Engineer: The target is a Streptomyces DUF7848 domain-containing protein: MTRSVLRFVTHRIRQHPDTDVTFEAECLNCDWTATPSTDGAAVDLDCMRHTGRTEHGGFRRVCTSFALVERAE

The starting antibody Fv, with heavy (HC) and light (LC) chains each numbered sequentially, is: VH: EVQLVESGGGLVQPGGSLRLSCAASGFTFSEDHMSWVRQAPGKGLEWVSVIYITGSTRYADSVKGRFTISRHNSKNTLYLQMNSLRAEDTAVYYCARLYGYFDVWGQGTTVTVSS VL: DIVMTQSPSFLSASVGDRVTITCRASQGVNSKYFAWYQQKPGKAPKLLIYAASNLQSGVPSRFSGSGSGTEFTLTISSLQPEDFATYYCQQIYAGYLYTFGQGTKLEIK

Folding the sequences together gives this model.
């Protein structure tokens, strides 16, 4: 049985420098969405205001980031 | 009723400065994100800047480092400080409330940058 | 960078016509952050359709929106004289940038 020898090259992962971390939220009870932004606290405040107006308490929250994997050698 | 009224537009030379104001009424100003959107003569809409309810800000690349958005919540007023003005900054500047989308707009104030 | 391209840029149509305006994005966009605006000459824009297909309060039912991914459409089922305006699409993409299409000017024959 022939076995292949694999060469491993060290890699590093980081936030892609040309992108931001973004935040979104949507109500689970109606068609409302928070204003998407790079400010997660602002998105959460939007959700709390929506609850104050509607009594809807459930939200789907999404945090999106993009990564760059680079050869570290 | 919700209302936004811009002021402070005018004629200015390249390299000059101007401060725009936007007076808000009919809503709780401190609880809403606010933005500036501009429109060059005969051209489309271009987003300029946003200030979130947290006070954090974002800018279009075309104005970054030259323009500063700010707000004074107790005065219900949004500001745009424009420095190092260029001919391509000539536009009508709209104040807009950002509630998911730009749901309320002011009438605009005209900025003309020319020699 | 994302580019929003509207088609056509200029449209001439008669009262009663069905009109369709298309917005294409250079990358896939989230339909729940896609909007259409109407701007009449000398006036500020107003929000027409949000989340790709929802009519803003006070907007006549002859307006409708659809689409997802890279292609979105605005339809006016029976054109009225007051619909003479320029229409803009808009989306939010990564980095919270608020990108508008170049606009579609609708004129009545």
């Amino acid at each position: 049985m022939t076995r292949s020898v694999l060469r491993f090259v060290t890699h590093r992962i980081r936030q892609h420098p040309d992108t931001d971390v973004t935040f979104e939220a949507e109500c689970l009870n109606c068609d409302w969405t928070a204003t998407p932004s790079t400010d997660g606290a602002a998105v959460d405040l939007d959700c709390m205001r929506h609850t104050g107006r509607t009594e809807h308490g459930g939200f789907r929250r999404v945090c999106t980031s993009f990564a760059l994997v680079e050869r570290a050698e | 009723e919700v209302q936004l009224v811009e002021s402070g537009g005018g004629l200015v030379q390249p390299g000059g400065s101007l401060r725009l104001s936007c007076a808000a009424s009919g809503f709780t100003f401190s609880e809403d994100h606010m933005s500036w959107v501009r429109q060059a003569p005969g051209k489309g809409l271009e987003w300029v800047s946003v200030i979130y309810i947290t006070g954090s800000t974002r800018y279009a690349d075309s104005v970054k480092g030259r323009f500063t958005i700010s707000r004074h919540n107790s005065k219900n007023t949004l500001y745009l400080q424009m420095n190092s003005l260029r001919a391509e900054d000539t536009a009508v500047y709209y104040c807009a409330r950002l509630y998911g989308y730009f749901d309320v707009w002011g009438q605009g104030t005209t900025v003309t940058v020319s020699s | 960078d994302i580019v929003m391209t509207q088609s056509p840029s200029f449209l001439s149509a008669s009262v009663g016509d069905r009109v369709t305006i298309t917005c294409r994005a250079s990358q896939g966009v989230n339909s729940k952050y896609f909007a259409w605006y109407q701007q009449k000459p000398g006036k500020a824009p107003k929000l027409l359709i949000y989340a790709a297909s929802n009519l803003q309060s006070g907007v006549p039912s002859r307006f409708s929106g659809s689409g997802s991914g890279t292609e979105f459409t605005l339809t006016i089922s029976s054109l009225q004289p007051e619909d003479f305006a320029t229409y803009y699409c808009q989306q939010i993409y990564a980095g919270y940038l608020y990108t508008f299409g170049q606009g579609t000017k609708l004129e009545i024959k």

Analyst: All structures and binding outcomes here are computed estimates, and none has been measured.

Engineer: HC Tyr99 hydrogen-bonds to target Trp32 and Arg53 and rests against that arginine. How does HC Tyr99→Asp compare with the start?

Analyst: It is predicted to bind more tightly and becomes the working design. Asp99 only grazes target Thr35, and LC Tyr96 leaves target Thr38, so contacts don't explain the gain. Negative charge may suit the region around target Arg49 and Arg53.

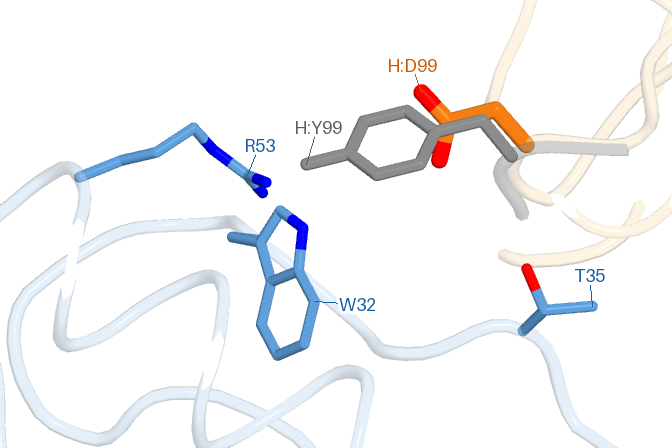
HC Tyr99→Asp, with the old side chain gray, the new one orange, and target Trp32, Thr35 and Arg53 blue. Dashes in these pictures mark polar contacts in a single prediction; the description keeps to bonds found in a majority of the models.

Engineer: LC Tyr98 just brushes target Pro36. Does binding drop with LC Tyr98→Gln?

Analyst: No, predicted binding holds steady, so the working design stays. Gln98 makes no lasting contact, while LC Gly95 gains a backbone hydrogen bond with target Ser37 and LC Tyr96 returns to target Thr38. The lost ring seems dispensable.

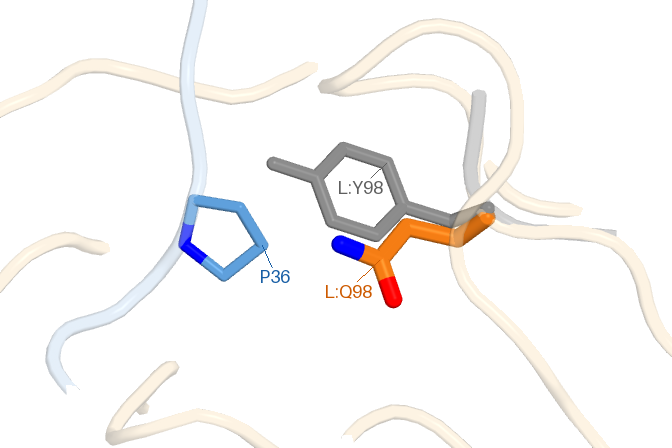
LC Tyr98→Gln beside target Pro36.

Engineer: HC Gly100 hydrogen-bonds through its backbone to target Thr35. Is HC Gly100→Pro predicted to bind more strongly?

Analyst: No, it appears comparable and isn't adopted. Proline, which has no backbone amide hydrogen, lies against target Thr35 instead, perhaps an even trade of hydrogen bonding for packing.

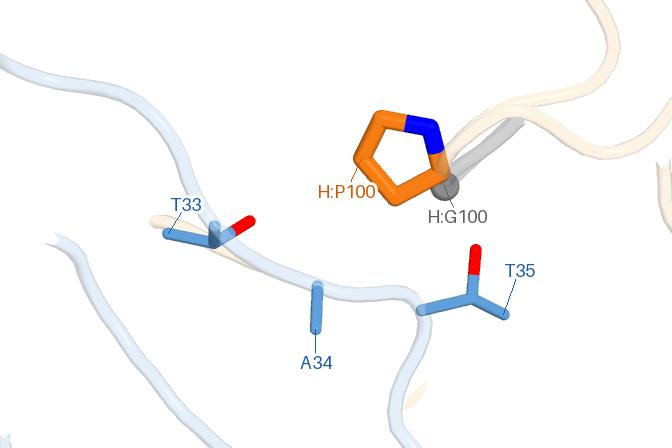
HC Gly100→Pro beside target Thr33, Ala34 and Thr35.

Engineer: Now HC Gly100→Pro comes with LC Tyr93→Ser and Tyr96→Gly, replacing tyrosines with no stable target contact. How does this variant compare?

Analyst: It is modelled to bind more tightly, and all three swaps join the working design. HC Pro100 again meets target Thr35, LC Ser93 skims target Pro36, and LC Tyr98 hydrogen-bonds to that residue's backbone. Since proline alone is neutral, the LC swaps probably contribute, perhaps by letting their loop settle.

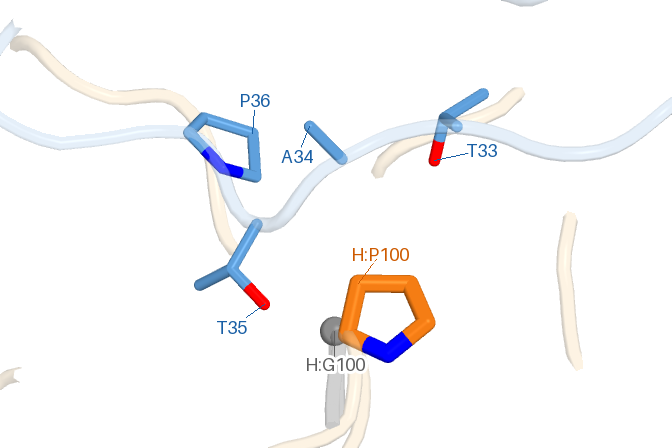
HC Gly100→Pro with target Thr33, Ala34, Thr35 and Pro36.

Engineer: HC Thr54 hydrogen-bonds to target Asp39 and nestles against it, Ala41 and Ala42. Does binding drop with HC Thr54→Ile?

Analyst: Yes, predicted binding drops, so threonine stays. Isoleucine still touches target Asp39 and Ala41 but loses Ala42 and the hydrogen bond. A small hydroxyl-bearing residue probably suits that carboxylate better than a hydrocarbon does.

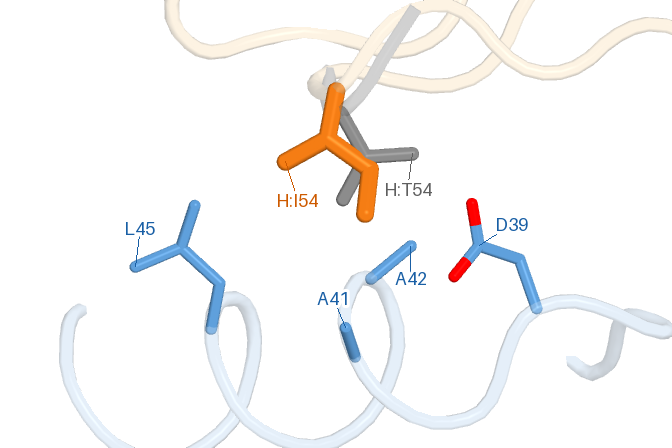
HC Thr54→Ile with target Asp39, Ala41, Ala42 and Leu45.

Engineer: HC Asp32 forms a salt bridge with target Arg49. Is HC Asp32→Glu expected to bind more strongly?

Analyst: No, it appears comparable, leaving the working design unchanged. Glutamate makes the same bridge, suggesting that either acid can reach.

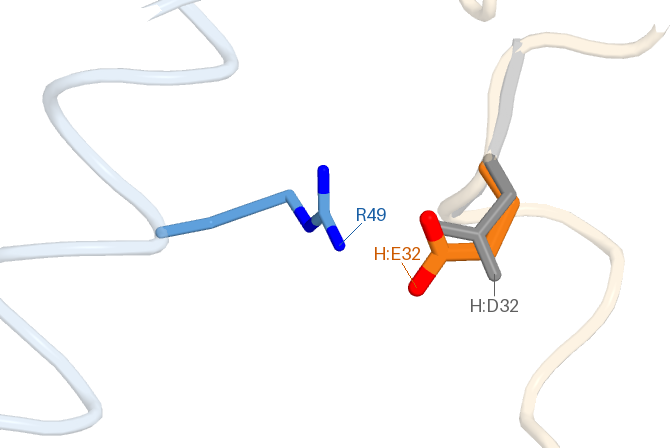
HC Asp32→Glu beside target Arg49.

Engineer: Take HC Asp32→Tyr, Ile53→Trp and Ser56→Trp. The old residues respectively pair with target Arg49, touch Leu45 and hydrogen-bond to Asp39. How does this compare?

Analyst: It is predicted to bind far more weakly and is discarded. HC Tyr32 lies against target Arg53, HC Trp56 against target Ser37, and HC Trp53 against target Leu45 and Arg49, with a hydrogen bond to Asp46. Despite these and other new contacts, the salt bridge and serine's hydrogen bond vanish, and HC His33 and Thr54 lose some packing. Bulky rings may disrupt a close polar fit, though no single swap can be blamed.

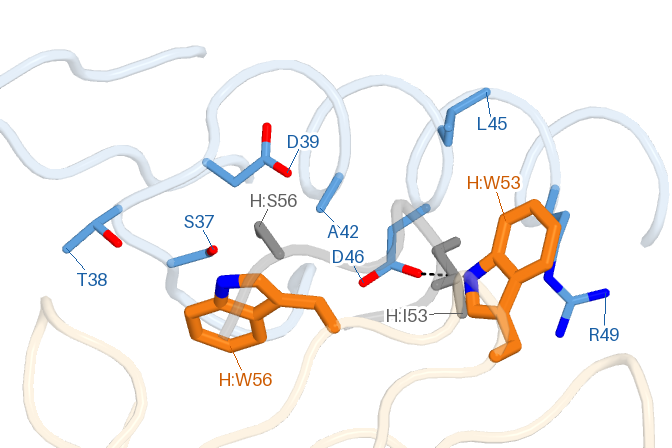
HC Ile53→Trp and Ser56→Trp with target Ser37, Asp39, Leu45, Asp46 and Arg49.

Engineer: HC Ile53 sits against target Leu45. Does HC Ile53→Leu weaken binding?

Analyst: No, computed binding holds steady, and isoleucine remains. Leucine touches target Leu45 and Ala42, while LC Ala94 loses target Ser37. Either medium-sized hydrophobic residue seems to fit this helical patch.

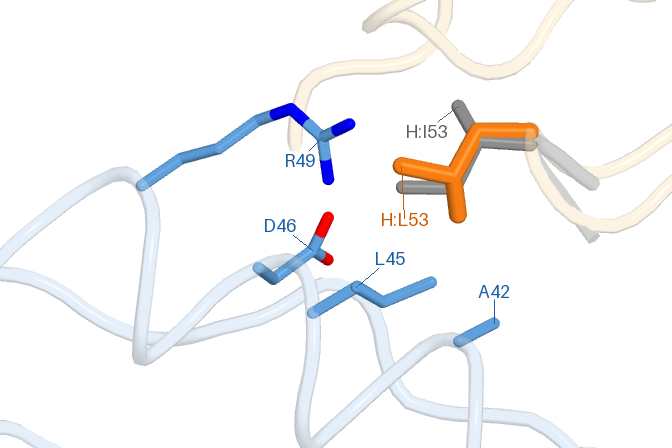
HC Ile53→Leu with target Ala42, Leu45, Asp46 and Arg49.

Engineer: HC Tyr52 contacts target Ser37 and Ala42, and LC Tyr33 covers target Glu24, Thr33 and Pro36. LC Ala94 meets target Pro36, Ser37 and Thr22, the last also grazed by LC Gly95. Is HC Tyr52→His with LC Tyr33→Asn, Ala94→Ser and Gly95→Arg predicted to bind more strongly?

Analyst: No, it appears to bind more weakly and is set aside. HC His52 keeps only target Ala42, LC Asn33 keeps only target Pro36, and LC Ser94 makes glancing contacts. LC Arg95 bridges to target Asp20 and HC Asp99 to target Arg53, but HC Glu31 loses its bridge to target Arg49. Lost packing may outweigh the new charge pairs.

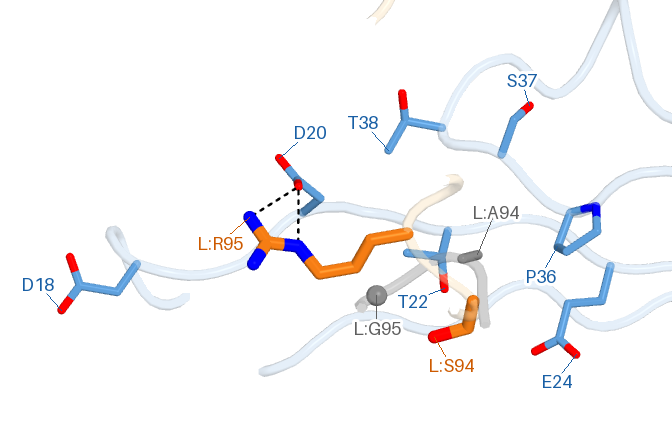
LC Ala94→Ser and Gly95→Arg with target Asp20, Thr22, Glu24, Pro36 and Ser37.

Engineer: HC Asp32→Glu returns, at the bridge to target Arg49, with LC Phe34→Leu, Asn54→Lys and Gly95→Ser. Among those LC residues, only Gly95 even brushes the target, at Thr22. How does this compare?

Analyst: It is predicted to bind more tightly, and all four swaps enter the working design. LC Lys54 forms a salt bridge with target Asp31, LC Ser95 touches only lightly, and LC Leu34 has no stable contact. HC Glu32 bridges both target Arg49 and Arg53, while HC Glu31 switches from the former to the latter and HC Asp99 picks up the former. Better charge matching is plausible, but no swap earns sole credit.

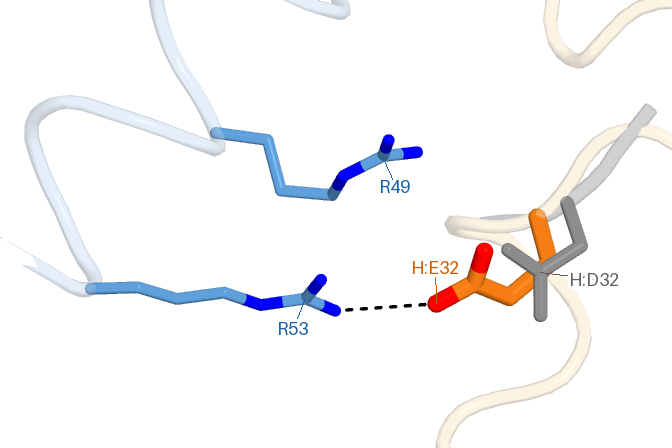
HC Asp32→Glu with target Arg49 and Arg53.

Engineer: HC Leu98 rests on target Thr35. LC Tyr33 hydrogen-bonds to target Glu24 and covers it and Pro36, which LC Ile92 contacts and LC Ser93 skims. Does binding drop with HC Leu98→Thr plus LC Tyr33→Trp, Ile92→Leu and Ser93→Ile?

Analyst: Yes, modelled binding drops, so none is kept. The new LC residues pack much as before, but Trp33 lacks the hydrogen bond, and HC Thr98 scarcely reaches target Thr35. Either loss could matter, even though LC Lys32 and Ala94 gain contacts with target Glu24.

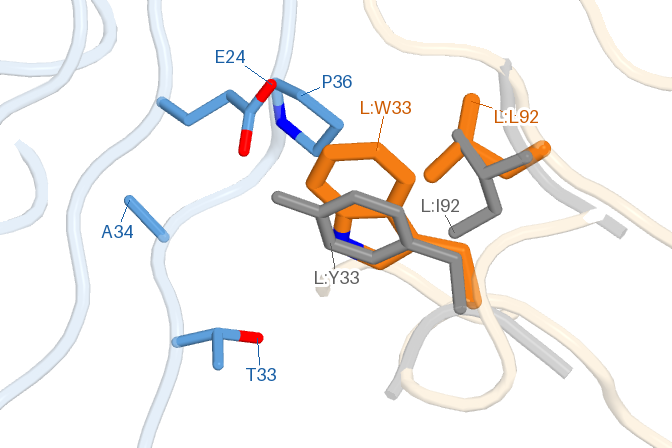
LC Tyr33→Trp and Ile92→Leu with target Glu24, Thr33, Ala34 and Pro36.

Engineer: Is LC Tyr33→Asn alone, replacing that ring over target Glu24 and Pro36, predicted to bind more strongly?

Analyst: No, it appears to bind more weakly, and tyrosine stays. Asparagine hardly reaches either residue and loses the hydrogen bond, while the HC salt bridges to target Arg49 and Arg53 rearrange and thin out. Tyrosine probably supplies both reach and a well-placed hydroxyl.

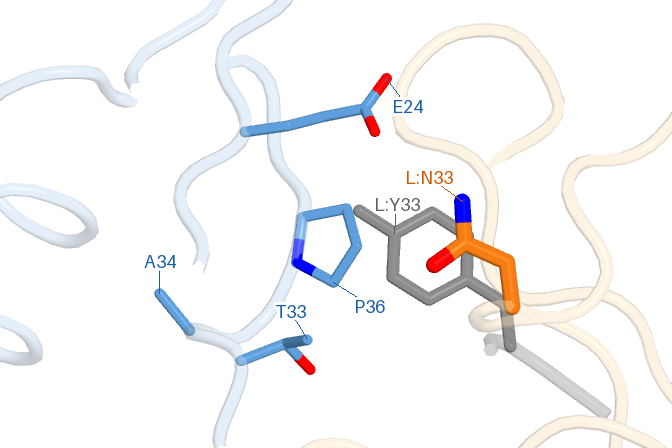
LC Tyr33→Asn with target Glu24, Thr33, Ala34 and Pro36.

Engineer: HC Glu31 pairs with target Arg53, HC Asp99 with target Arg49, and HC Thr54 bonds to target Asp39, while LC Ser95 brushes the patch around target Asp20. How does HC Glu31→Leu, Thr54→Asn and Asp99→Val with LC Ser95→Asp compare?

Analyst: It is computed to bind far more weakly, so the working design stands. HC Leu31 retains a backbone hydrogen bond to target Arg49, and HC Asn54 still bonds to target Asp39. However, both replaced acids' bridges disappear, HC Glu32 loses target Arg53, and LC Asp95 sits near the like-charged target Asp20. Lost attraction and added repulsion probably combine.

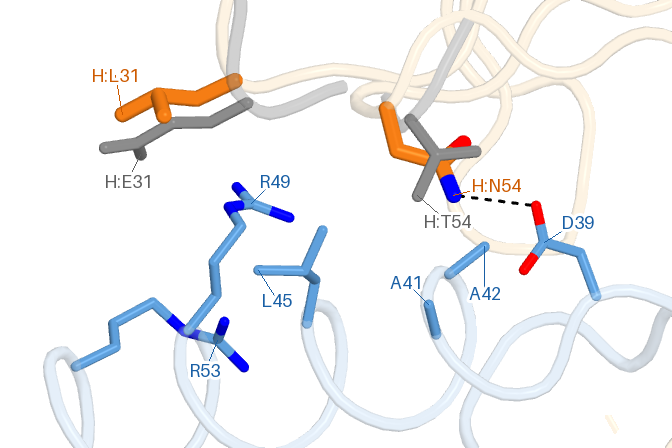
HC Thr54→Asn and Glu31→Leu with target Asp39, Ala42, Arg49 and Arg53.

Engineer: HC His33 touches target Thr35 and hydrogen-bonds to Asp46, HC Tyr52 lies on target Ser37 and Ala42, and LC Ser95 makes only glancing contacts. Does binding drop with HC His33→Arg, HC Tyr52→Asn and LC Ser95→Gln?

Analyst: Yes, predicted binding drops sharply, and the variant is discarded. HC Arg33 bridges to target Asp46 and bonds to Thr35, and LC Gln95 meets target Asp20, Thr22 and Thr38. Yet HC Asn52 loses target Ser37, and HC Leu98 loses target Thr35. Crowding by arginine or the missing ring may be responsible, but the contacts don't settle it.

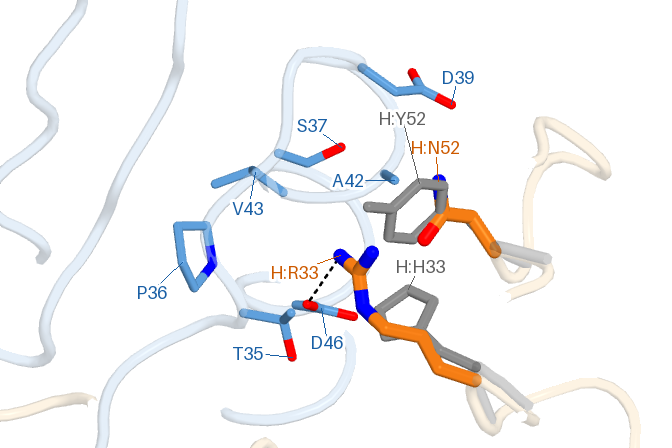
HC His33→Arg and Tyr52→Asn with target Thr35, Ser37, Ala42 and Asp46.

Engineer: HC Glu31→Arg, Glu32→Tyr, Thr54→Ile and Asp99→Tyr replace the acids facing target Arg49 and Arg53 and the hydroxyl facing target Asp39. Is stronger binding predicted?

Analyst: No, it appears far weaker, and nothing carries forward. No reliable pose emerges, so the new contacts are unknown. Removing the acids and placing a positive charge near the target's arginines plausibly hurts, and HC Thr54→Ile is unfavorable even alone.

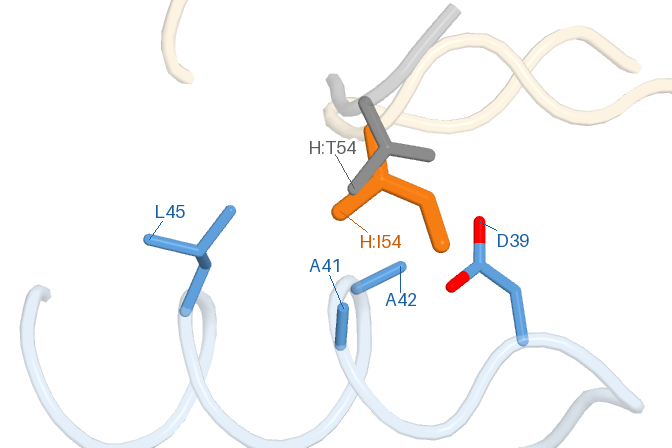
HC Thr54→Ile, laid onto the earlier design's pose, with target Asp39, Ala41, Ala42 and Leu45.

Engineer: HC Gly55 and LC Leu97 lack stable contacts, and LC Tyr98 grazes target Thr35 and Pro36. How does HC Gly55→Ser with LC Leu97→Val and Tyr98→Ile compare?

Analyst: It is expected to bind about as the working design does and isn't adopted. None of the new residues steadily engages the target, and contacts shift around LC Lys32 and Ala94 without evident benefit. These positions seem peripheral.

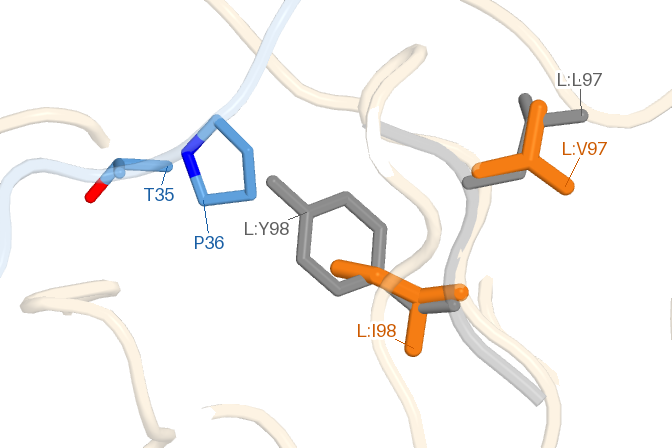
LC Tyr98→Ile and Leu97→Val with target Thr35 and Pro36.

Engineer: Which design is best overall?

Analyst: The one carrying HC Asp32→Glu, Tyr99→Asp and Gly100→Pro, with LC Phe34→Leu, Asn54→Lys, Tyr93→Ser, Gly95→Ser and Tyr96→Gly. It is predicted to bind far better than the start, with moderate confidence in its interface: VH: EVQLVESGGGLVQPGGSLRLSCAASGFTFSEEHMSWVRQAPGKGLEWVSVIYITGSTRYADSVKGRFTISRHNSKNTLYLQMNSLRAEDTAVYYCARLDPYFDVWGQGTTVTVSS VL: DIVMTQSPSFLSASVGDRVTITCRASQGVNSKYLAWYQQKPGKAPKLLIYAASKLQSGVPSRFSGSGSGTEFTLTISSLQPEDFATYYCQQISASGLYTFGQGTKLEIK

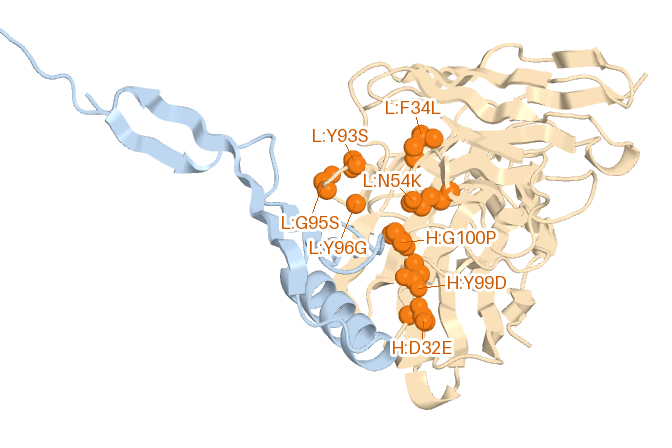
The final complex, with the target pale blue, the binder pale orange and side chains changed from the start as orange spheres.

Engineer: What does this target want from a binder?

Analyst: The predictions favor acids at HC 31, 32 and 99, facing target Arg49 and Arg53. They favor small hydroxyl-bearing residues at HC 54 and 56 by target Asp39, isoleucine or leucine at HC 53 against target Leu45, and tyrosine at LC 33 over target Glu24 and Pro36.

With less direct support, since the evidence comes from combined swaps, they also favor LC Lys54 opposite target Asp31, HC His33 at target Asp46, and HC Tyr52, Leu98 and Pro100 with LC Ile92 along the target loop from Thr35 to Ser37.

They argue against stripping the HC acids, putting an acid near target Asp20, replacing HC Thr54 with a hydrophobe, or crowding the target helix with large side chains. Extra salt bridges don't appear to rescue a variant that gives up existing packing.